A helical minibinder against ribosome-associated protein Y

The starting design is a 73-residue minibinder that lays its first and third helices against a largely helical patch of ribosome-associated protein Y (PSrp-1) from the Patescibacteria group. All structures and binding effects here are computed rather than measured, and they may be mistaken.

Target sequence: MQINLKGTELELTPALKVYVESKLGSLAKFIKQFEKEGETEMRVEIARTTRHHHRGPSVFRAEANLRLPGRVLRANQDDADARAAIDKVKDKLQLEIEKYKTRLEKRSRGQK

Starting binder sequence: SEEEELERAAREAIAALEEAIRETSSPRVRRQLERTLRRSRRLFEARDYREARRLAVKGFLKGEEYPRRVAAQ

Folding the sequences together gives this model.
């Protein structure tokens, strides 16, 4: 699975890149069956938002878009801690993968 | 090439582990991570980039389980 990472209003340090690759890369085991047909691709953005800085620490937004056959699964999360936002996006996206697989399984069994 | 990509990924993982070592507040955890770093660097020098990366990532993630130094604002 290919992961394309973008940073907006923050530096993509080696630590942050490795964290994203490790946490979101762990989802590859749930989509192995789709990788042989072509490219599975995940686009990830980690952004520091300026709208939340007035009275407290920065708020980070993690967003991931996972391209699978016939569908793009999306998840996002805001958090005061960028790593926590990434963790929560991983959990949300894992649930979306499960829903996608269940939906696809029912169609291929011919339950029109 | 695939080897060049593996080398770049290993360098990045080692840099991440080096950052975790600098940021840990525990002398015990720091020593553990430094041992992992030395082993990862030896594998890197032997061109075993896949294993060098694996160890460095493992060490980095272990360091993430512990409190870090308070960052300057």
């Amino acid at each position: 699975m290919q992961i394309n990472l973008k940073g907006t209003e923050l530096e993509l340090t080696p630590a942050l890149k490795v964290y994203v690759e490790s946490k979101l890369g762990s989802l590859a085991k749930f989509i192995k069956q789709f990788e042989k047909e072509g490219e599975t691709e995940m686009r990830v953005e980690i952004a520091r938002t300026t709208r939340h800085h007035h009275r407290g620490p920065s708020v980070f937004r993690a967003e991931a878009n996972l391209r699978l056959p016939g569908r793009v699964l999306r998840a996002n999360q805001d958090d005061a801690d960028a790593r926590a936002a990434i963790d929560k996006v991983k959990d949300k996206l894992q649930l979306e993968i499960e829903k996608y697989k269940t939906r696809l399984e029912k169609r291929s069994r011919g339950q029109k | 090439s695939e080897e060049e990509e593996l080398e770049r990924a290993a360098r990045e993982a080692i840099a991440a582990l080096e950052e975790a070592i600098r940021e840990t507040s525990s002398p015990r955890v720091r020593r553990q991570l430094e041992r992992t770093l030395r082993r990862s660097r030896r594998l890197f020098e032997a061109r075993d980039y896949r294993e060098a990366r694996r160890l460095a990532v493992k060490g980095f993630l272990k360091g993430e389980e512990y409190p870090r130094r308070v960052a300057a604002q």

On binder helix 1, E12, A15 and A16 gather around target P14, with E12 forming a salt bridge to target K17 and A16 reaching target V18. On helix 3, V57 meets target V18, F60 covers target A15, V18 and Y19, and L61 rests against target S22. Farther along, binder E64 lies on target Y19 and pairs with target R83, whose positive charge is also close to binder R68. Mutations always refer to the binder, and each candidate is built on and compared with the baseline, the best design so far.

A16T+V57A+F60L is expected to weaken binding severely. The candidate has no reliable placement on the target, so only the old contacts can guide us. All three positions touch target V18 in the baseline, and enlarging one side chain while trimming the others plausibly spoils that fit, though the blame cannot be divided.

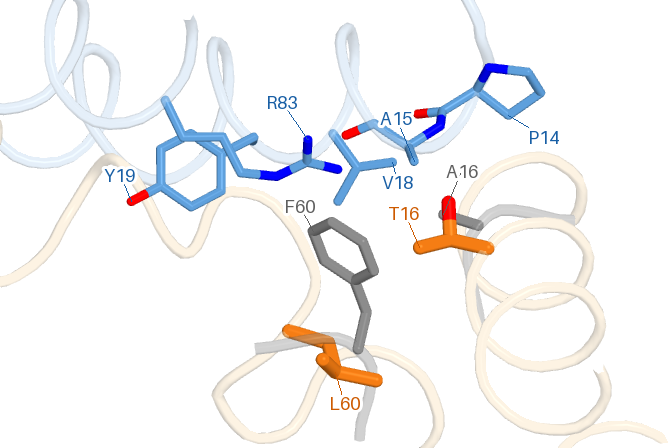
F60L and A16T overlaid on the baseline pose near target P14, A15, V18, Y19 and R83, with old side chains gray, new ones orange and target residues blue. Each close-up shows one of several predicted models, with close polar atoms joined by dashes; only those that persist from model to model count as bonds in the text.

The E12R+R53Y+F60N change is predicted to hurt binding badly, and again no dependable complex emerges. E12R puts a positive charge where an acid paired with target K17, F60N makes a hydrophobic contact polar, and R53Y replaces a residue that only grazes target E21. The first two seem the likelier causes.

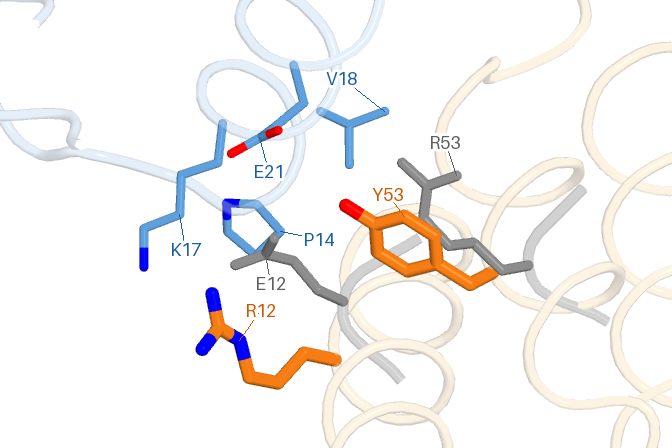
E12R and R53Y overlaid on the baseline pose beside target P14, K17, V18 and E21.

If A20I+E64S+P67H is engineered into this binder, the target is expected to find it a tighter partner. S64 stays against target Y19 but gives up the salt bridge to target R83, which the new I20 on helix 1 just brushes. H67 makes no lasting contact. Meanwhile binder L61 gains target Y19, and binder R68 trades its proximity to target R83 for a salt bridge with target D87. A better-seated helix 3 may explain the gain, and all three mutations enter the baseline.

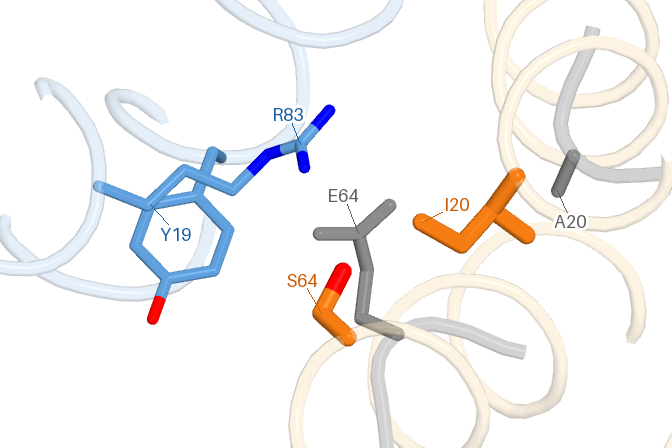
E64S and A20I with target Y19 and R83.

Carrying E23K, the binder is strongly impaired in predicted binding relative to the baseline. Binder E23, on helix 1, forms a salt bridge with target R83, and with lysine there the binder finds no convincing position. This mutation stands alone, so it suggests that the charge pair matters, or at least that repulsion here is poorly tolerated.

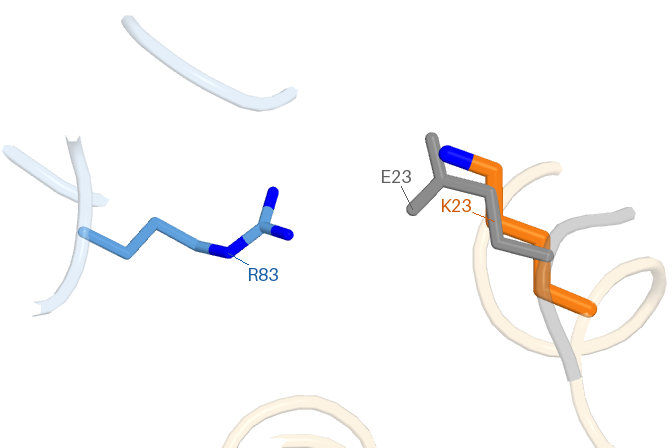
E23K with target R83.

F60W+L61M+S64F is expected to weaken binding greatly. These positions normally cover target A15, V18, Y19 and S22, but the modelled binder now sits elsewhere, with W60 at target G56, P57 and V59, M61 at target V59, D78 and D79, and F64 at target H52 and H53. The enlarged face of helix 3 probably no longer fits the original patch.

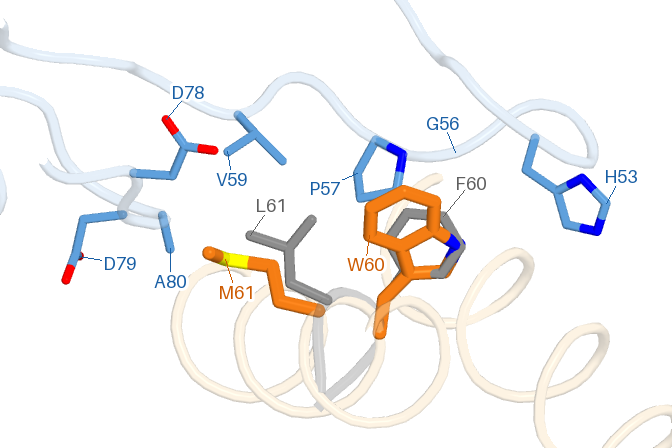
F60W and L61M, with the old binder overlaid on the new pose, near target G56, P57, V59, D78 and D79.

The V57I+F60H+L61F change sharply hurts computed binding, leaving no trustworthy pose. It adds bulk over target V18, Y19 and S22 and puts a more polar ring at binder position 60. Either crowding or poorer hydrophobic contact could be responsible.

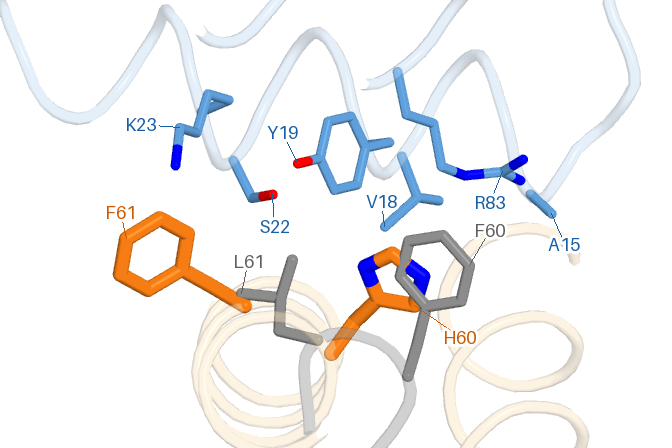
F60H and L61F with target A15, V18, Y19 and S22.

With R68L engineered in, the target is predicted to find the binder a tighter partner. The arginine touched target A84 and paired with target D87, whereas the leucine lies against target D81 and R83. A neutral side chain can rest along the aliphatic part of an arginine without repulsion, which may be worth more than an exposed salt bridge. L68 joins the baseline.

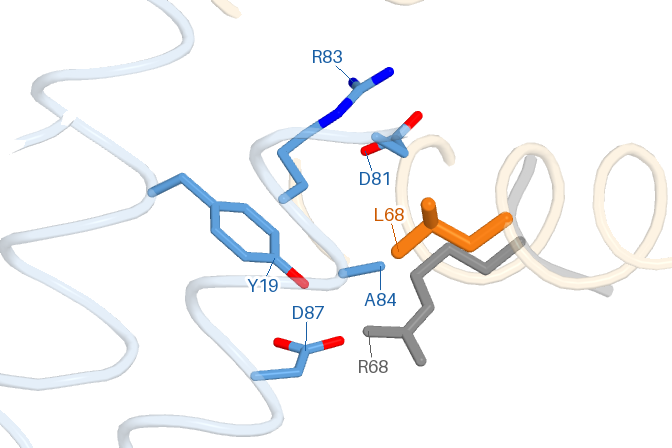
R68L with target Y19, D81, R83, A84 and D87.

Carrying E23K+V57T+L68F, the binder is predicted to bind far less well than the baseline. It adopts a different pose, in which K23 and F68 lose their positions' hold on target R83 and T57 leaves target V18 for target P57 and A80. E23K was very damaging alone, so we learn little about its companions.

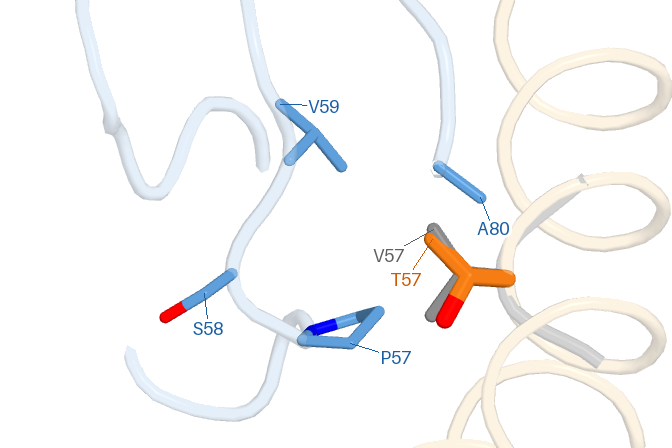
V57T, with the old binder overlaid on the new pose, near target P57, S58, V59 and A80.

E12L+F60V+V70A is expected to improve binding. L12 gives up the salt bridge but still lies along target P14 and K17, and now reaches target V18. The smaller V60 keeps only target V18, and position 70 remains off the interface. Binder E19 also gains a hydrogen bond to target T13, and binder I20 settles against target A15. Removing the phenyl ring may let helix 1 close in, but no mutation is isolated here. All three are carried forward.

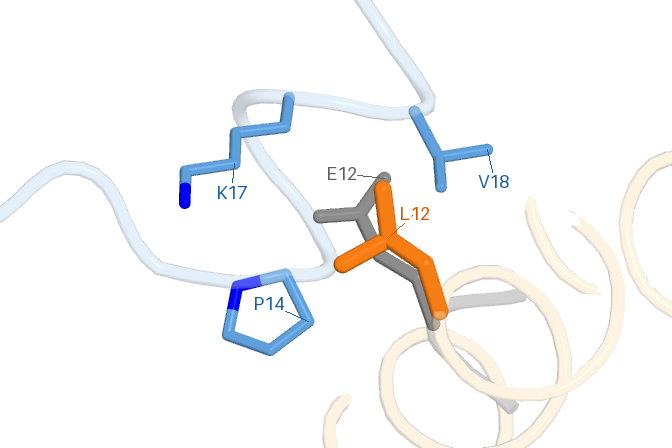
E12L with target P14, K17 and V18.

The L6E+S64R+L68R change is predicted to hurt binding severely, and no credible complex results. In the current baseline, S64 touches target Y19 and hydrogen-bonds to target R83, L68 covers target D81, R83 and A84, and L6 has no stable contact. Placing two long, positive side chains beside target R83 is the likely problem.

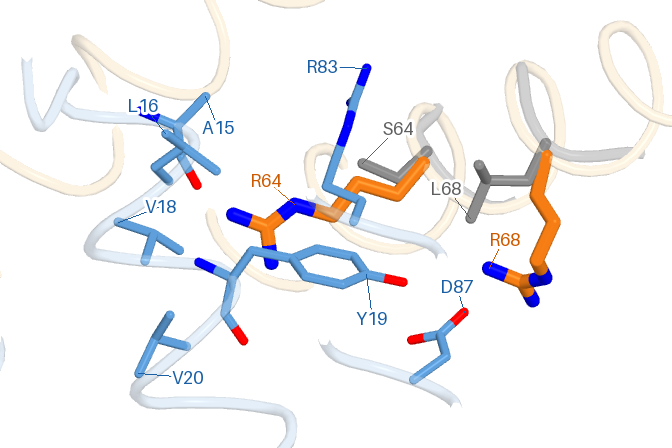
L68R and S64R overlaid on the baseline pose near target Y19, R83 and D87.

If A16K is introduced, the target is expected to find the binder a much looser partner. The methyl group of binder A16 nestles among target P14, A15 and V18. Lysine would bring both length and charge into that snug, nonpolar spot, which presumably explains why the candidate cannot be placed reliably.

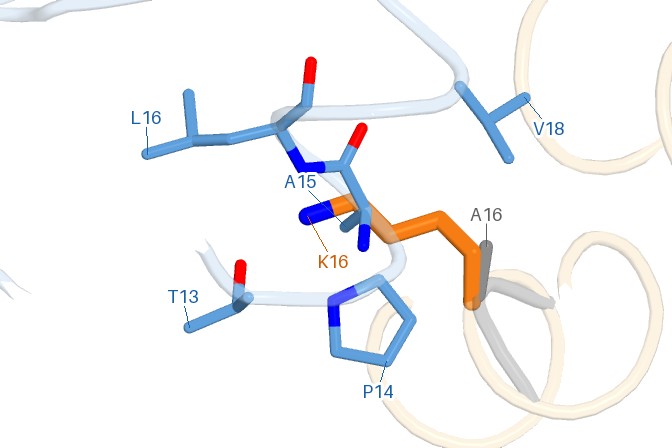
A16K overlaid on the baseline pose among target T13, P14, A15, L16 and V18.

Carrying A13F, the binder falls far below the baseline in predicted binding and has no well-defined pose. Binder A13 makes only glancing contact with target V18, but a light contact need not mean spare room. The ring may collide with the target or disturb the binder's own helix packing.

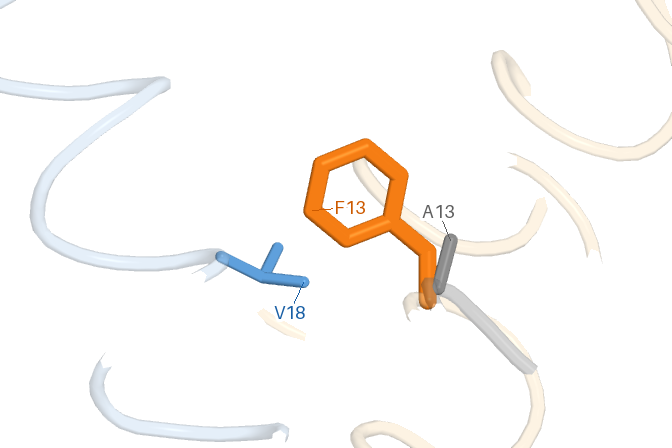
A13F overlaid on the baseline pose beside target V18.

A16L is expected to weaken binding drastically. Leucine is chemically suited to target P14, A15 and V18, which surround the alanine, yet no convincing complex forms. Since an uncharged replacement also fares badly, size looks like a constraint in its own right.

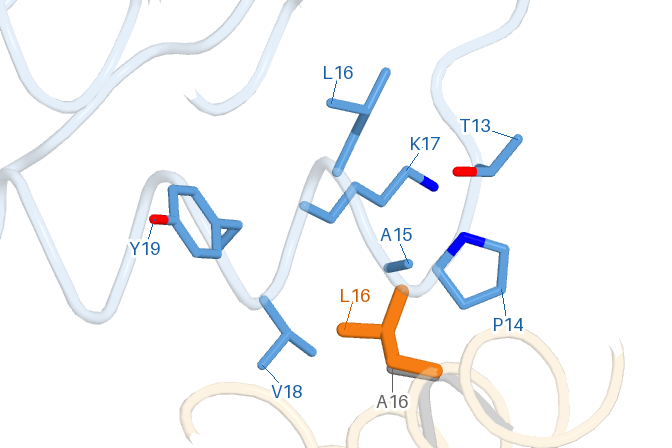
A16L overlaid on the baseline pose beside target residues T13 through Y19.

The K62D+H67R+L68E change hurts predicted binding. Baseline H67 by now hydrogen-bonds to target D81; R67 makes this a salt bridge but brings its charge near target R83. E68 loses the leucine's contacts and approaches the negative target D87, binder S64 no longer rests against target R83, and position 62 stays out of contact. Among such mixed charges, repulsion and lost packing seem to outweigh the new ion pair.

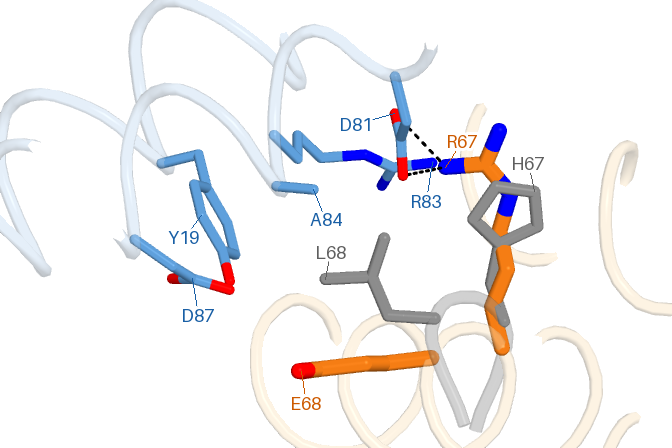
L68E and H67R with target Y19, D81, R83, A84 and D87.

If L12M+F60's restoration is written from the current baseline, the next candidate is L12M+V60F+L61V, and the target is expected to find it a far looser partner. M12 keeps the leucine's contacts and F60 regains target A15 and Y19, but V61 loses target Y19 and only skims target S22. Binder A16 parts from target P14 and binder E19 from target T13, and a new salt bridge from binder E65 to target K23 evidently does not compensate. This fits the idea that a ring at position 60 holds helix 1 away, although the shorter V61 could matter as much.

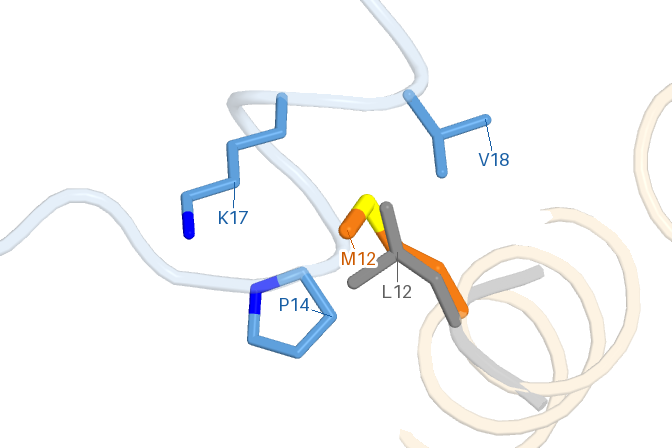
L12M with target P14, K17 and V18.

Carrying I20V, the binder is essentially unchanged from the baseline in predicted binding. Isoleucine rests against target A15, while valine only grazes target A15 and R83. The fuller contact apparently contributes little, and the baseline keeps I20.

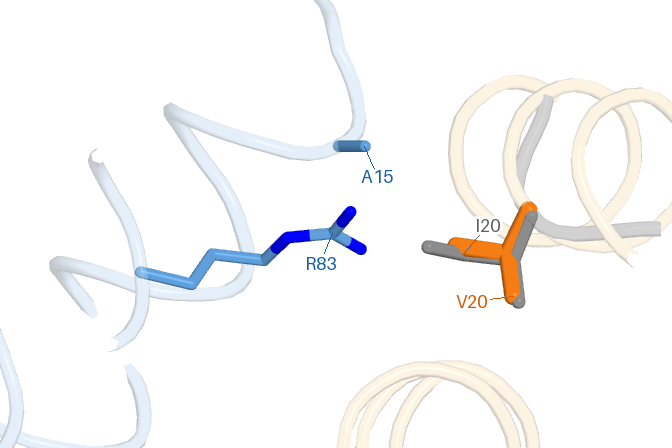
I20V with target A15 and R83.

A16V is expected to weaken binding greatly, and it yields no dependable pose. Even valine seems too large for the alanine's place among target P14, A15 and V18. Its branching next to the backbone also suits a helix less well.

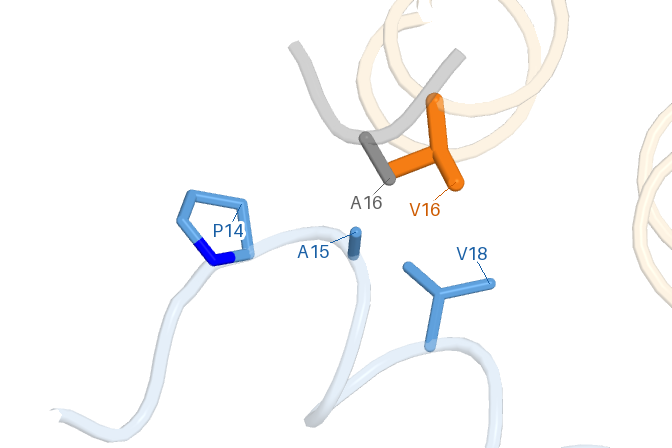
A16V with target P14, A15 and V18.

The A16S change badly hurts computed binding. Serine keeps the alanine's contacts with target P14, A15 and V18 and even hydrogen-bonds to the backbone of the first two, while binder L12 loses target K17. These contacts do not explain so large a drop. One possibility is that burying the hydroxyl costs more than its hydrogen bonds return.

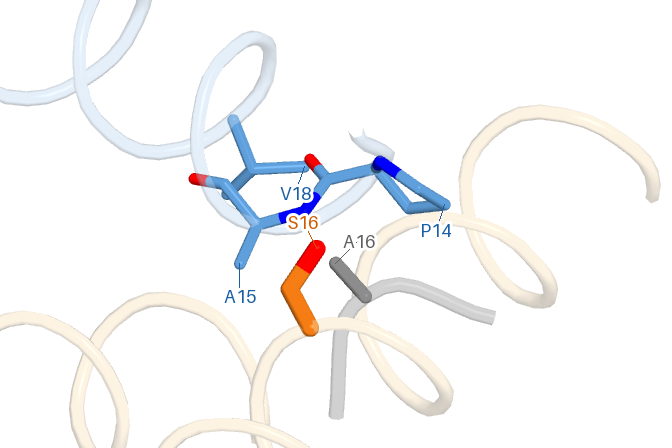
A16S with target P14, A15 and V18.

If A13G is engineered in, the target is predicted to find the binder much the same partner. Glycine, like alanine, only just reaches target V18. The methyl group therefore seems dispensable at a position that did not accept phenylalanine, and the baseline retains A13.

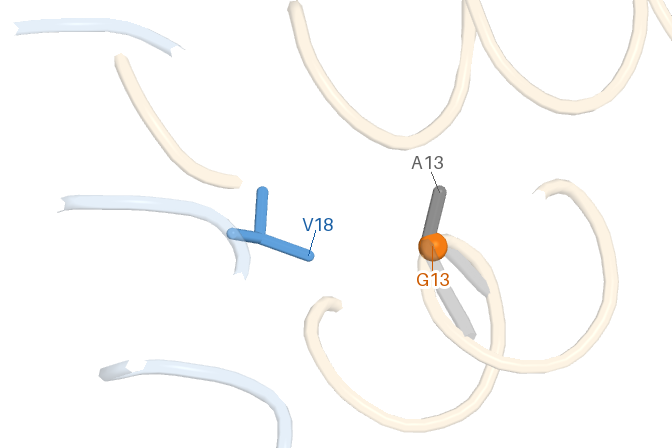
A13G with target V18.

The best design is thus the starting binder with E12L+A20I+F60V+E64S+P67H+R68L+V70A. It is predicted to bind far better than the start, with a confidently modelled interface.

Final binder sequence: SEEEELERAARLAIAALEEIIRETSSPRVRRQLERTLRRSRRLFEARDYREARRLAVKGVLKGSEYHLRAAAQ

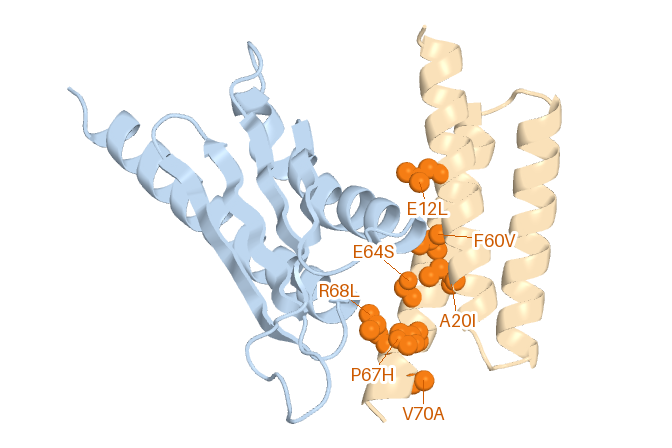
The final complex, with the target pale blue, the binder pale orange and side chains that differ from the start as orange spheres.

Against this target, the predictions favor a close, mostly aliphatic fit around target P14, A15, V18 and Y19. Binder position 16 is the most clearly constrained: it wants alanine, and serine, valine, leucine and lysine each cost a great deal. Position 13 should stay small, and position 20 accepts isoleucine or valine. Binder L12, V57, V60 and L61 complete the favored hydrophobic face, though these were only changed in combinations, while binder A15 rests on target P14 and binder E19 hydrogen-bonds to target T13 and the backbone of target A15.

Around target R83, the predictions favor glutamate at binder position 23 and uncharged residues on helix 3, namely leucine at 68 and, on less direct evidence, the hydrogen-bonding S64 and H67. They argue against positive charge near target R83, an acid at binder position 68 near target D87, and added bulk in the middle of the helix 3 face. A salt bridge need not be kept for its own sake, since those at binder positions 12, 64 and 68 all disappear in candidates with better predicted binding.